Client: The target is a Fic family protein from Faecalibaculum rodentium.

Target sequence: KPSLQDLAALHARFETIHPFQDGNGRTGQIILFRQSLKHGMIPVTVRDSQKPAYYAGLKEYQKTGQVNGLPDVFRRAQGLFLVDSYDFAVPYNYSQDK

Starting minibinder: PTDELVREANALTREFVDNGFKFSPESLERAKSVYRKLLRVPMSDDVMKARGLLVGALKLYAMEQAQ

Modelled complex:
Amino acid sequence: KPSLQDLAALHARFETIHPFQDGNGRTGQIILFRQSLKHGMIPVTVRDSQKPAYYAGLKEYQKTGQVNGLPDVFRRAQGLFLVDSYDFAVPYNYSQDK
Amino acid sequence: PTDELVREANALTREFVDNGFKFSPESLERAKSVYRKLLRVPMSDDVMKARGLLVGALKLYAMEQAQ
């Protein structure tokens, strides 16, 4: 079973192989989202507030080949995803059949 | 009850993934219905995971439809 460590390593490798792009990463984010679901993991979507830690994790990988900080960024992103998704499909006061 | 909802939610998510990250119209409405029901059941590790995965599928589908 893949871990967040495995997912982070795969993602960091993908981002390193593709040349640096200004403020983008949309393709990498969609792939990360899809890979999360494919492996039965809560989606990882990196927030703007996490970008400093996220880029530090990518830089760590580029310098050392290791992902030590990035898995924690991903775990936090999963938690934020659950909080933000709570009302996605059903408004809090939506009428219900009783 | 709850165990059946969890199983159904997980099956709908798997179907979404296996069909190339797509819902049929029927599966989409069922996924929304099951998600709403999961919001009303007691929280457990199984409920939290099934709910998070199903809403993930619903959100990814919505993002791709908005393109």

Consultant: Every structure and binding outcome here is computed rather than measured.

Client: What does Leu60Met do in the binder's third helix?

Consultant: Predicted binding is reduced. Leucine rests against target Phe33, and methionine also reaches target Arg34 and Leu37. The extra contacts don't explain the loss, though branched leucine may fit more snugly.

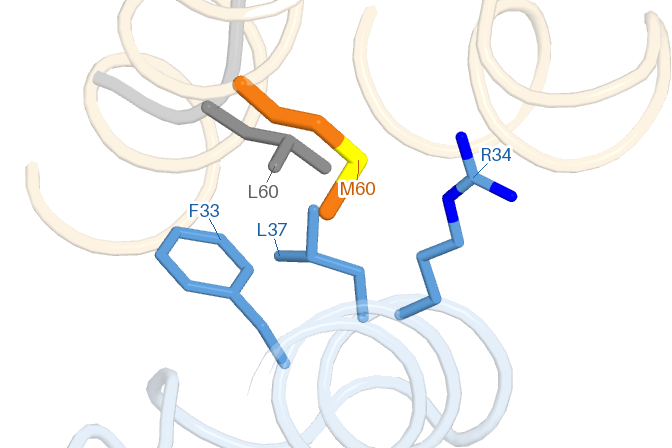
Leu60Met beside target Phe33, Arg34 and Leu37, with the old side chain gray, the new one orange and target residues blue. In every panel, a dashed line is a polar contact in that particular model; only those that persist from model to model count as bonds in the text.

Client: And Val55Thr, in the same helix?

Consultant: Predicted binding is essentially unchanged. Threonine keeps valine's contacts with target Phe81 and Phe88 and adds Ser85, so similar shape probably suffices. The parent sequence, the best so far, keeps valine.

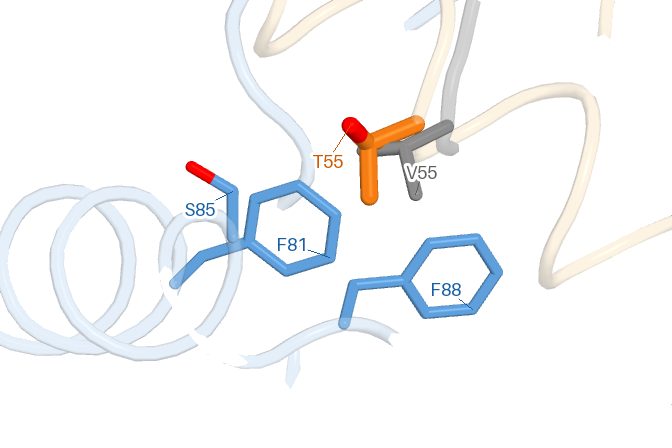
Val55Thr with target Phe81, Ser85 and Phe88.

Client: What about Lys49His, early in that helix?

Consultant: It is predicted to improve binding and enters the parent sequence. Histidine preserves the hydrogen bond to target Gly40's backbone and adds contact with target Ile42. Being mostly neutral, it probably also relieves repulsion from target Lys1.

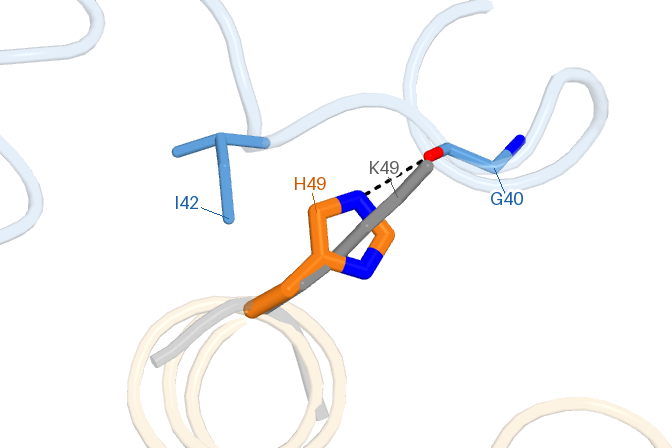
Lys49His with target Gly40 and Ile42.

Client: How does Arg36Glu + Lys59Glu fare?

Consultant: It is predicted to bind far worse. Position 36, in the second helix, loses target Val90, while position 59 keeps target Phe81 but loses Phe88. Shorter, negative side chains may cover these nonpolar surfaces poorly, though either substitution could be responsible.

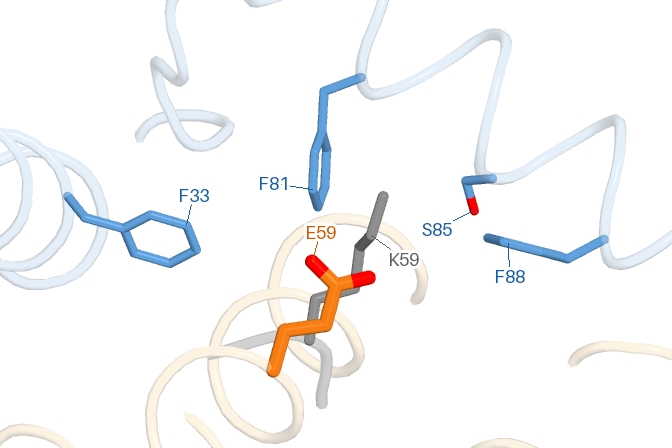
Lys59Glu with target Phe33, Phe81, Ser85 and Phe88.

Client: And Phe16Leu + Arg51Trp + Val55Tyr?

Consultant: Predicted binding is sharply reduced. Position 16 loses a faint contact with target Leu37. Tryptophan lies against target Ser85, Tyr86 and Ala89 but lacks arginine's hydrogen bond to Tyr86, while tyrosine keeps valine's partners. Other contacts come and go, suggesting that the bulky rings disturb the fit.

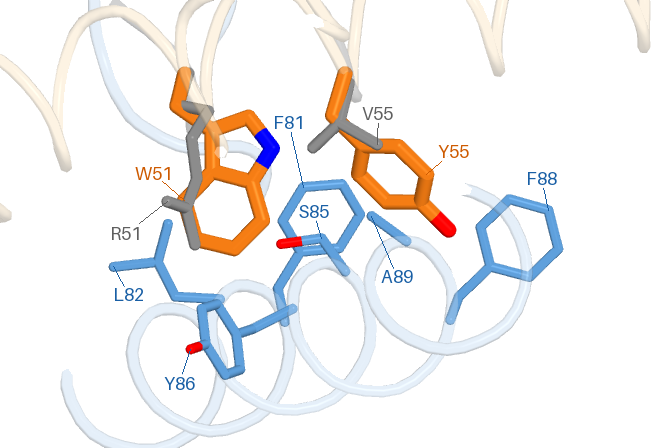
Val55Tyr and Arg51Trp with target Phe81, Ser85, Tyr86, Phe88 and Ala89.

Client: What happens with Gly52Thr + Glu64Met, both in the third helix?

Consultant: The pair is predicted to impair binding. Threonine settles against target Ile42, Phe81 and Leu82, which glycine only grazes, but binder His49 and Leu53 lose Ile42. Methionine gives up the salt bridge to target Arg34, a plausible cost.

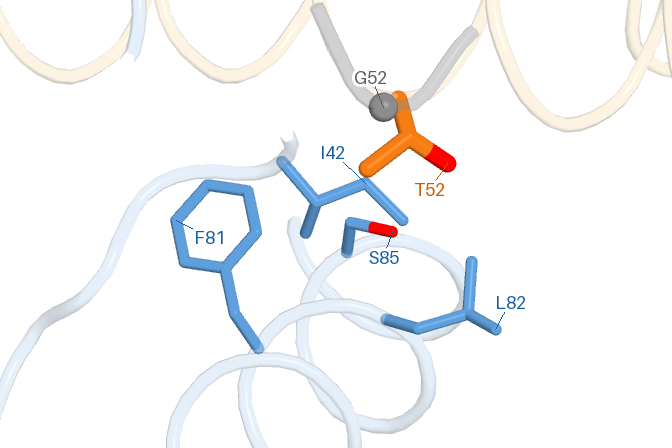
Gly52Thr with target Ile42, Phe81, Leu82 and Ser85.

Client: And Phe21Val + Arg51Lys?

Consultant: It is predicted to bind much worse, with no reliable placement on the target. In the parent sequence, Phe21 reaches target Arg34 from a loop, and Arg51 hydrogen-bonds to target Tyr86. Shortening either could remove an anchor.

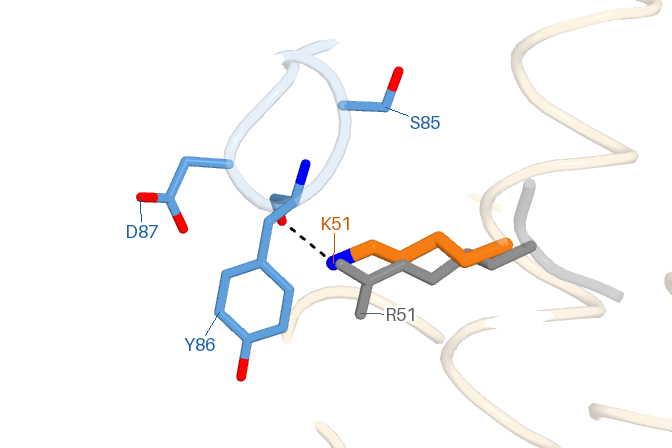
Arg51Lys with target Ser85, Tyr86 and Asp87.

Client: What does Met48Ala + Leu53Tyr do?

Consultant: Predicted binding stays about the same. Alanine retains little of methionine's contact with target Leu82. Tyrosine keeps target Gly40 and Met41, trades Ile42 for Leu37, and hydrogen-bonds to Leu37's backbone. Gains and losses may cancel.

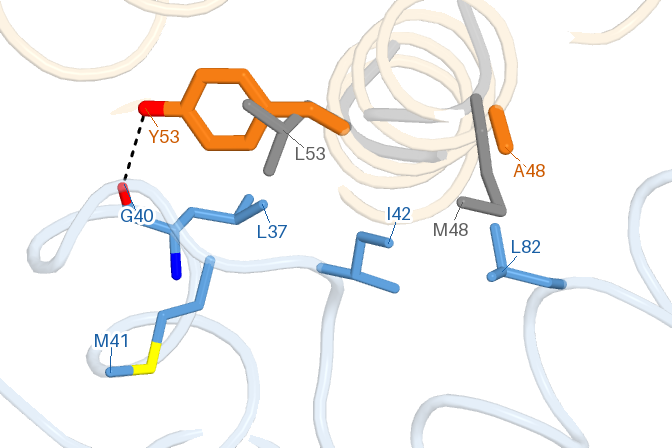
Leu53Tyr and Met48Ala with target Leu37, Gly40, Met41, Ile42 and Leu82.

Client: How about Phe21Arg + Arg36Tyr + Gly56Ile?

Consultant: Predicted binding is greatly reduced, and the complex becomes uncertain. The parent sequence has Phe21 against target Arg34 and Arg36 against target Val90, while Gly56 skims target Phe33, Leu37, Pro43 and Phe81. Isoleucine may not fit there, and Arg21 could repel target Arg34.

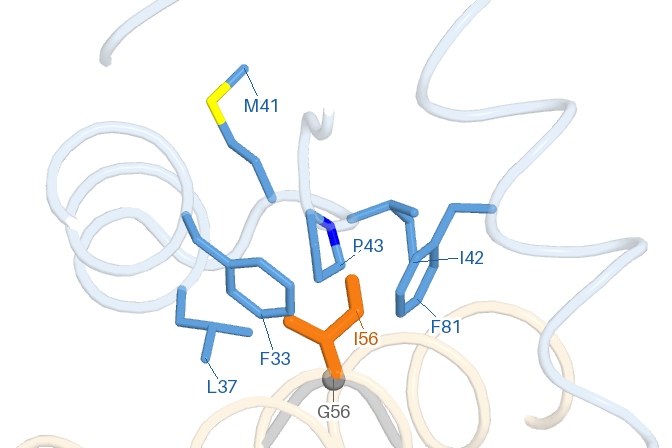
Gly56Ile, with the variant laid onto the earlier design's pose, beside target Phe33, Leu37, Pro43 and Phe81.

Client: And Leu58Ala, in the third helix?

Consultant: This variant is predicted to bind worse. Alanine still meets target Phe88, but binder Val55 loses that ring and binder Tyr35 loses its hydrogen bond to target Ser85. Leucine's bulk may support the surrounding interface.

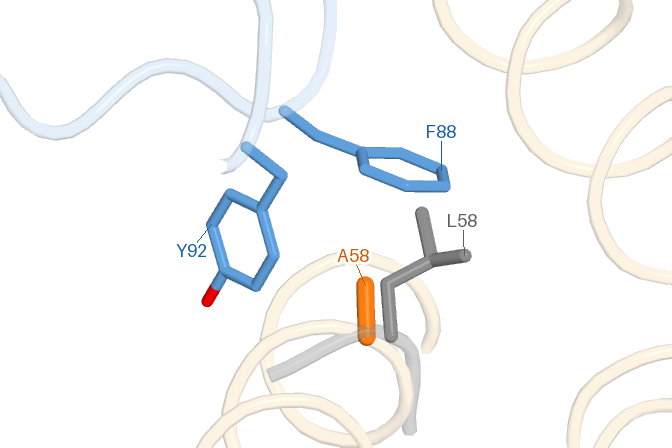
Leu58Ala with target Phe88 and Tyr92.

Client: What about Arg14Trp + Leu39Val, in the first and second helices?

Consultant: Predicted binding is about level. Position 14 exchanges a light touch on target Lys38 for contact with Gly40, and position 39 shifts from brushing target Tyr86 to meeting Val90. Neither original contact seems essential.

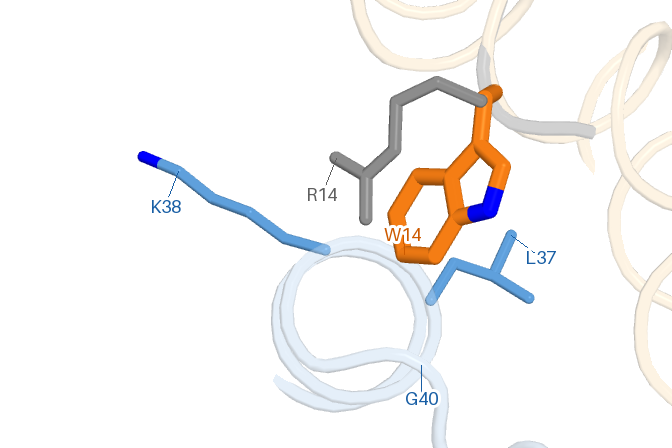
Arg14Trp with target Leu37, Lys38 and Gly40.

Client: And Tyr35Arg + Arg51Lys + Val55Arg?

Consultant: Together they are predicted to impair binding, and the binder shifts. Position 35 loses its hydrogen bond to target Ser85's backbone, which Lys51 now bonds instead of target Tyr86. Arg55 bonds to target Phe81's backbone but abandons Phe88, as does binder Lys59. Uncovering that ring may outweigh the new bonds.

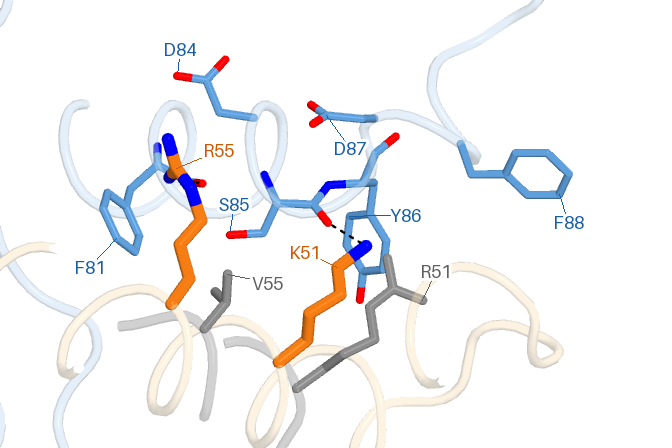
Val55Arg and Arg51Lys with target Phe81, Asp84, Ser85, Tyr86 and Phe88.

Client: What does Lys59Asn do?

Consultant: Predicted binding is reduced. Asparagine hydrogen-bonds to target Tyr92's backbone but leaves target Phe81 and Phe88. Lysine's long carbon chain probably suits those aromatic rings better.

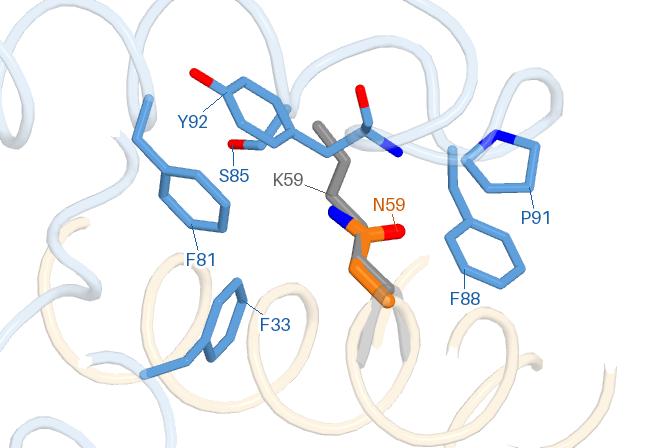
Lys59Asn with target Phe81, Phe88 and Tyr92.

Client: And Phe16Met, in the first helix?

Consultant: Predicted binding is effectively unchanged. Phenylalanine only brushes target Leu37, and methionine has no consistent partner, so this position seems peripheral.

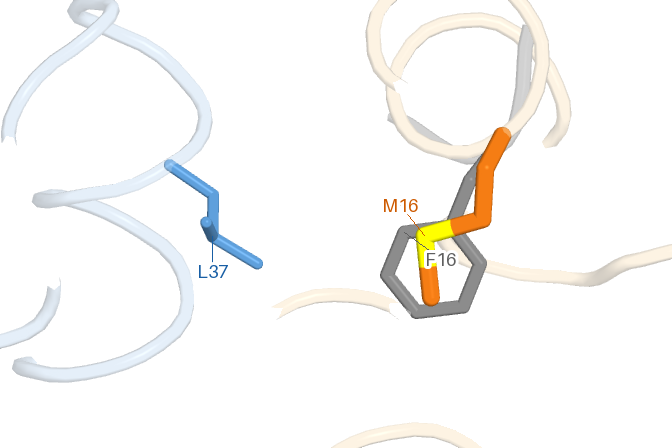
Phe16Met with target Leu37.

Client: How does Tyr35Ala + Gly52Thr fare?

Consultant: It is predicted to bind better and becomes the parent sequence. Threonine again fills space beside target Ile42, Phe81 and Leu82. Alanine forfeits tyrosine's hydrogen bond to target Ser85's backbone, and binder Arg51 takes over that partner. Neither substitution is isolated, but the contrast with Gly52Thr + Glu64Met suggests that threonine's companion matters.

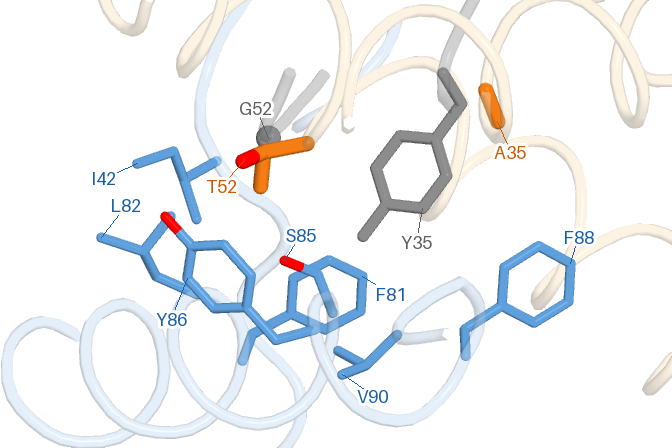
Gly52Thr and Tyr35Ala with target Ile42, Phe81, Leu82 and Ser85.

Client: What about Arg51Leu?

Consultant: Predicted binding is severely reduced, leaving no dependable arrangement of the complex. Leucine's side chain cannot hydrogen-bond to target Ser85's backbone, which suggests that arginine's reach and polar tip anchor this region.

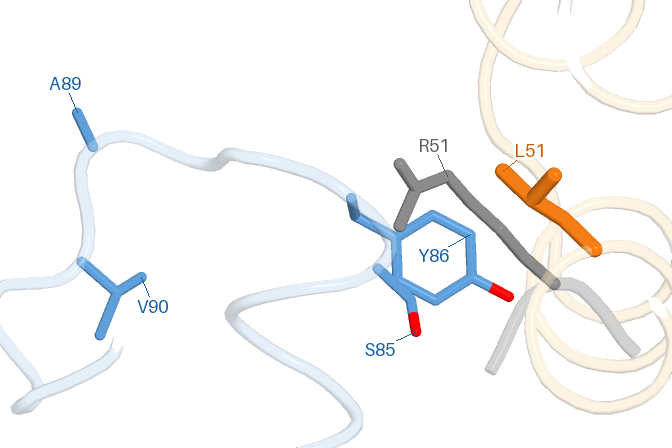
Arg51Leu with target Ser85, Tyr86, Ala89 and Val90.

Client: And Leu39Gln + Met48Phe + Gln67Val?

Consultant: This combination is predicted to bind far worse. Leu39 lies against target Tyr86 and Ala89, whereas glutamine only skims that region. Phe48 keeps target Leu82, and the terminal Val67 loses a faint contact with target Arg26. Binder Leu53 leaves target Leu37 and Ile42, perhaps through crowding by Phe48.

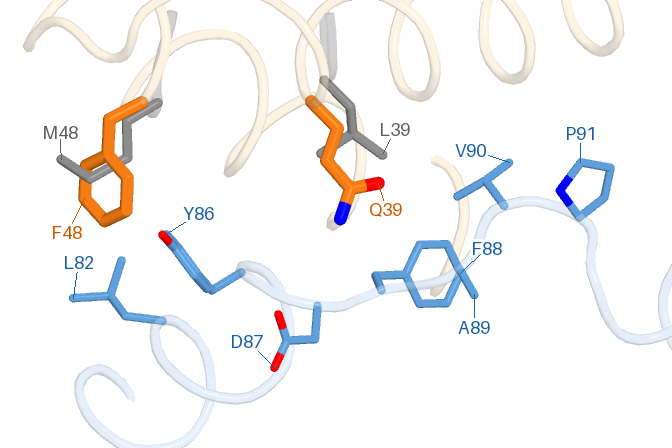
Leu39Gln and Met48Phe with target Leu82, Tyr86, Asp87, Phe88 and Ala89.

Client: What happens with Asp3Glu + Leu39Gln + Met63Lys?

Consultant: Predicted binding is improved, and all three join the parent sequence. Position 3 stays off the interface, and position 63 loses a slight contact with target Phe33. Gln39 now hydrogen-bonds to target Tyr86's backbone, binder Lys32 to Tyr92's, and binder Arg36 to that of Val90 and Pro91. This network may explain the gain, though no single substitution can be credited.

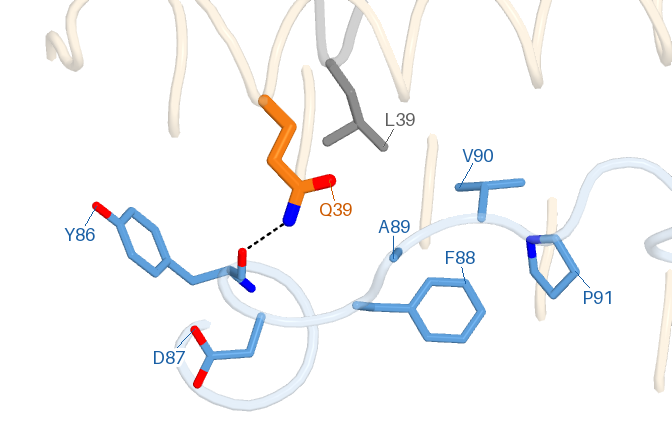
Leu39Gln with target Tyr86, Ala89, Val90 and Pro91.

Client: And Arg36Lys?

Consultant: It is predicted to impair binding greatly. Lysine meets target Asn93 but loses arginine's backbone bonds to target Val90 and Pro91 and its contact with Tyr92. Binder Leu58 also loses target Tyr94. The charge is conserved, so arginine's broad, hydrogen-bonding tip probably matters.

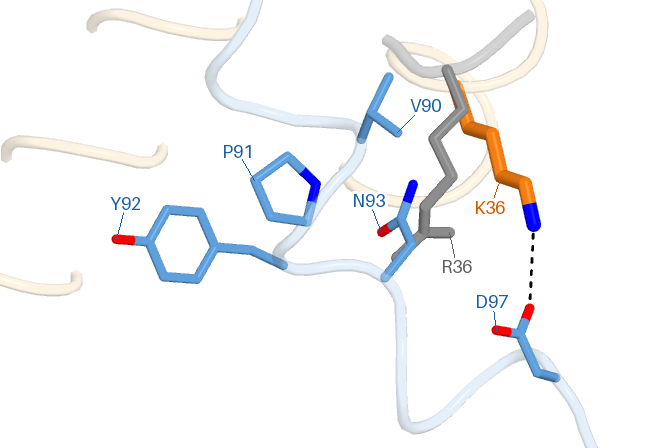
Arg36Lys with target Val90, Pro91, Tyr92 and Asn93.

Client: Which design is best overall?

Consultant: The one carrying Asp3Glu + Tyr35Ala + Leu39Gln + Lys49His + Gly52Thr + Met63Lys. It is predicted to bind far better than the start, with a confidently modelled interface.

Final sequence: PTEELVREANALTREFVDNGFKFSPESLERAKSVARKLQRVPMSDDVMHARTLLVGALKLYAKEQAQ

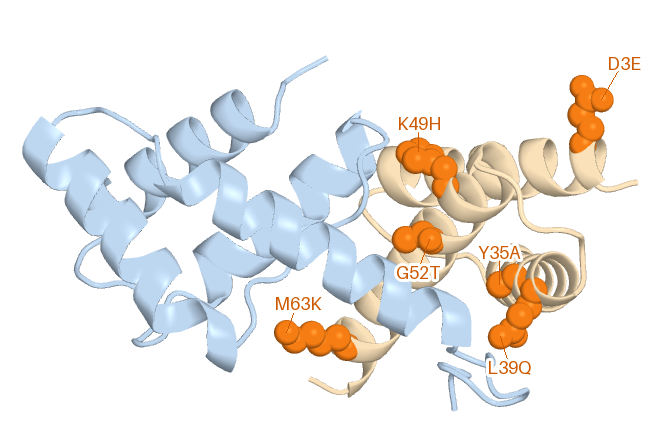
The final complex, with the target pale blue, the binder pale orange and side chains that differ from the start as orange spheres.

Client: What does this target want from a binder?

Consultant: The predictions favor covering its nonpolar patches with the binder's third helix: small Thr52 against target Ile42 and Phe81, Leu53 against Leu37 and Met41, valine or threonine at 55 and long Lys59 against Phe88, Leu58 against Val90 and Tyr94, and Leu60 against Phe33.

They also favor hydrogen bonds to the target's backbone, from binder Arg51 to Ser85 and Phe88, Arg36 to Val90 and Pro91, Gln39 to Tyr86, Lys32 to Tyr92 and Tyr94, and His49 to Gly40.

In the binder, they disfavor lysine at 36 or 49, leucine at 51, methionine at 60, and shortening 58 or 59. Less certainly, since the evidence comes from combined substitutions, they argue against bulk at 55 or 56 and against replacing Phe21 or Glu64.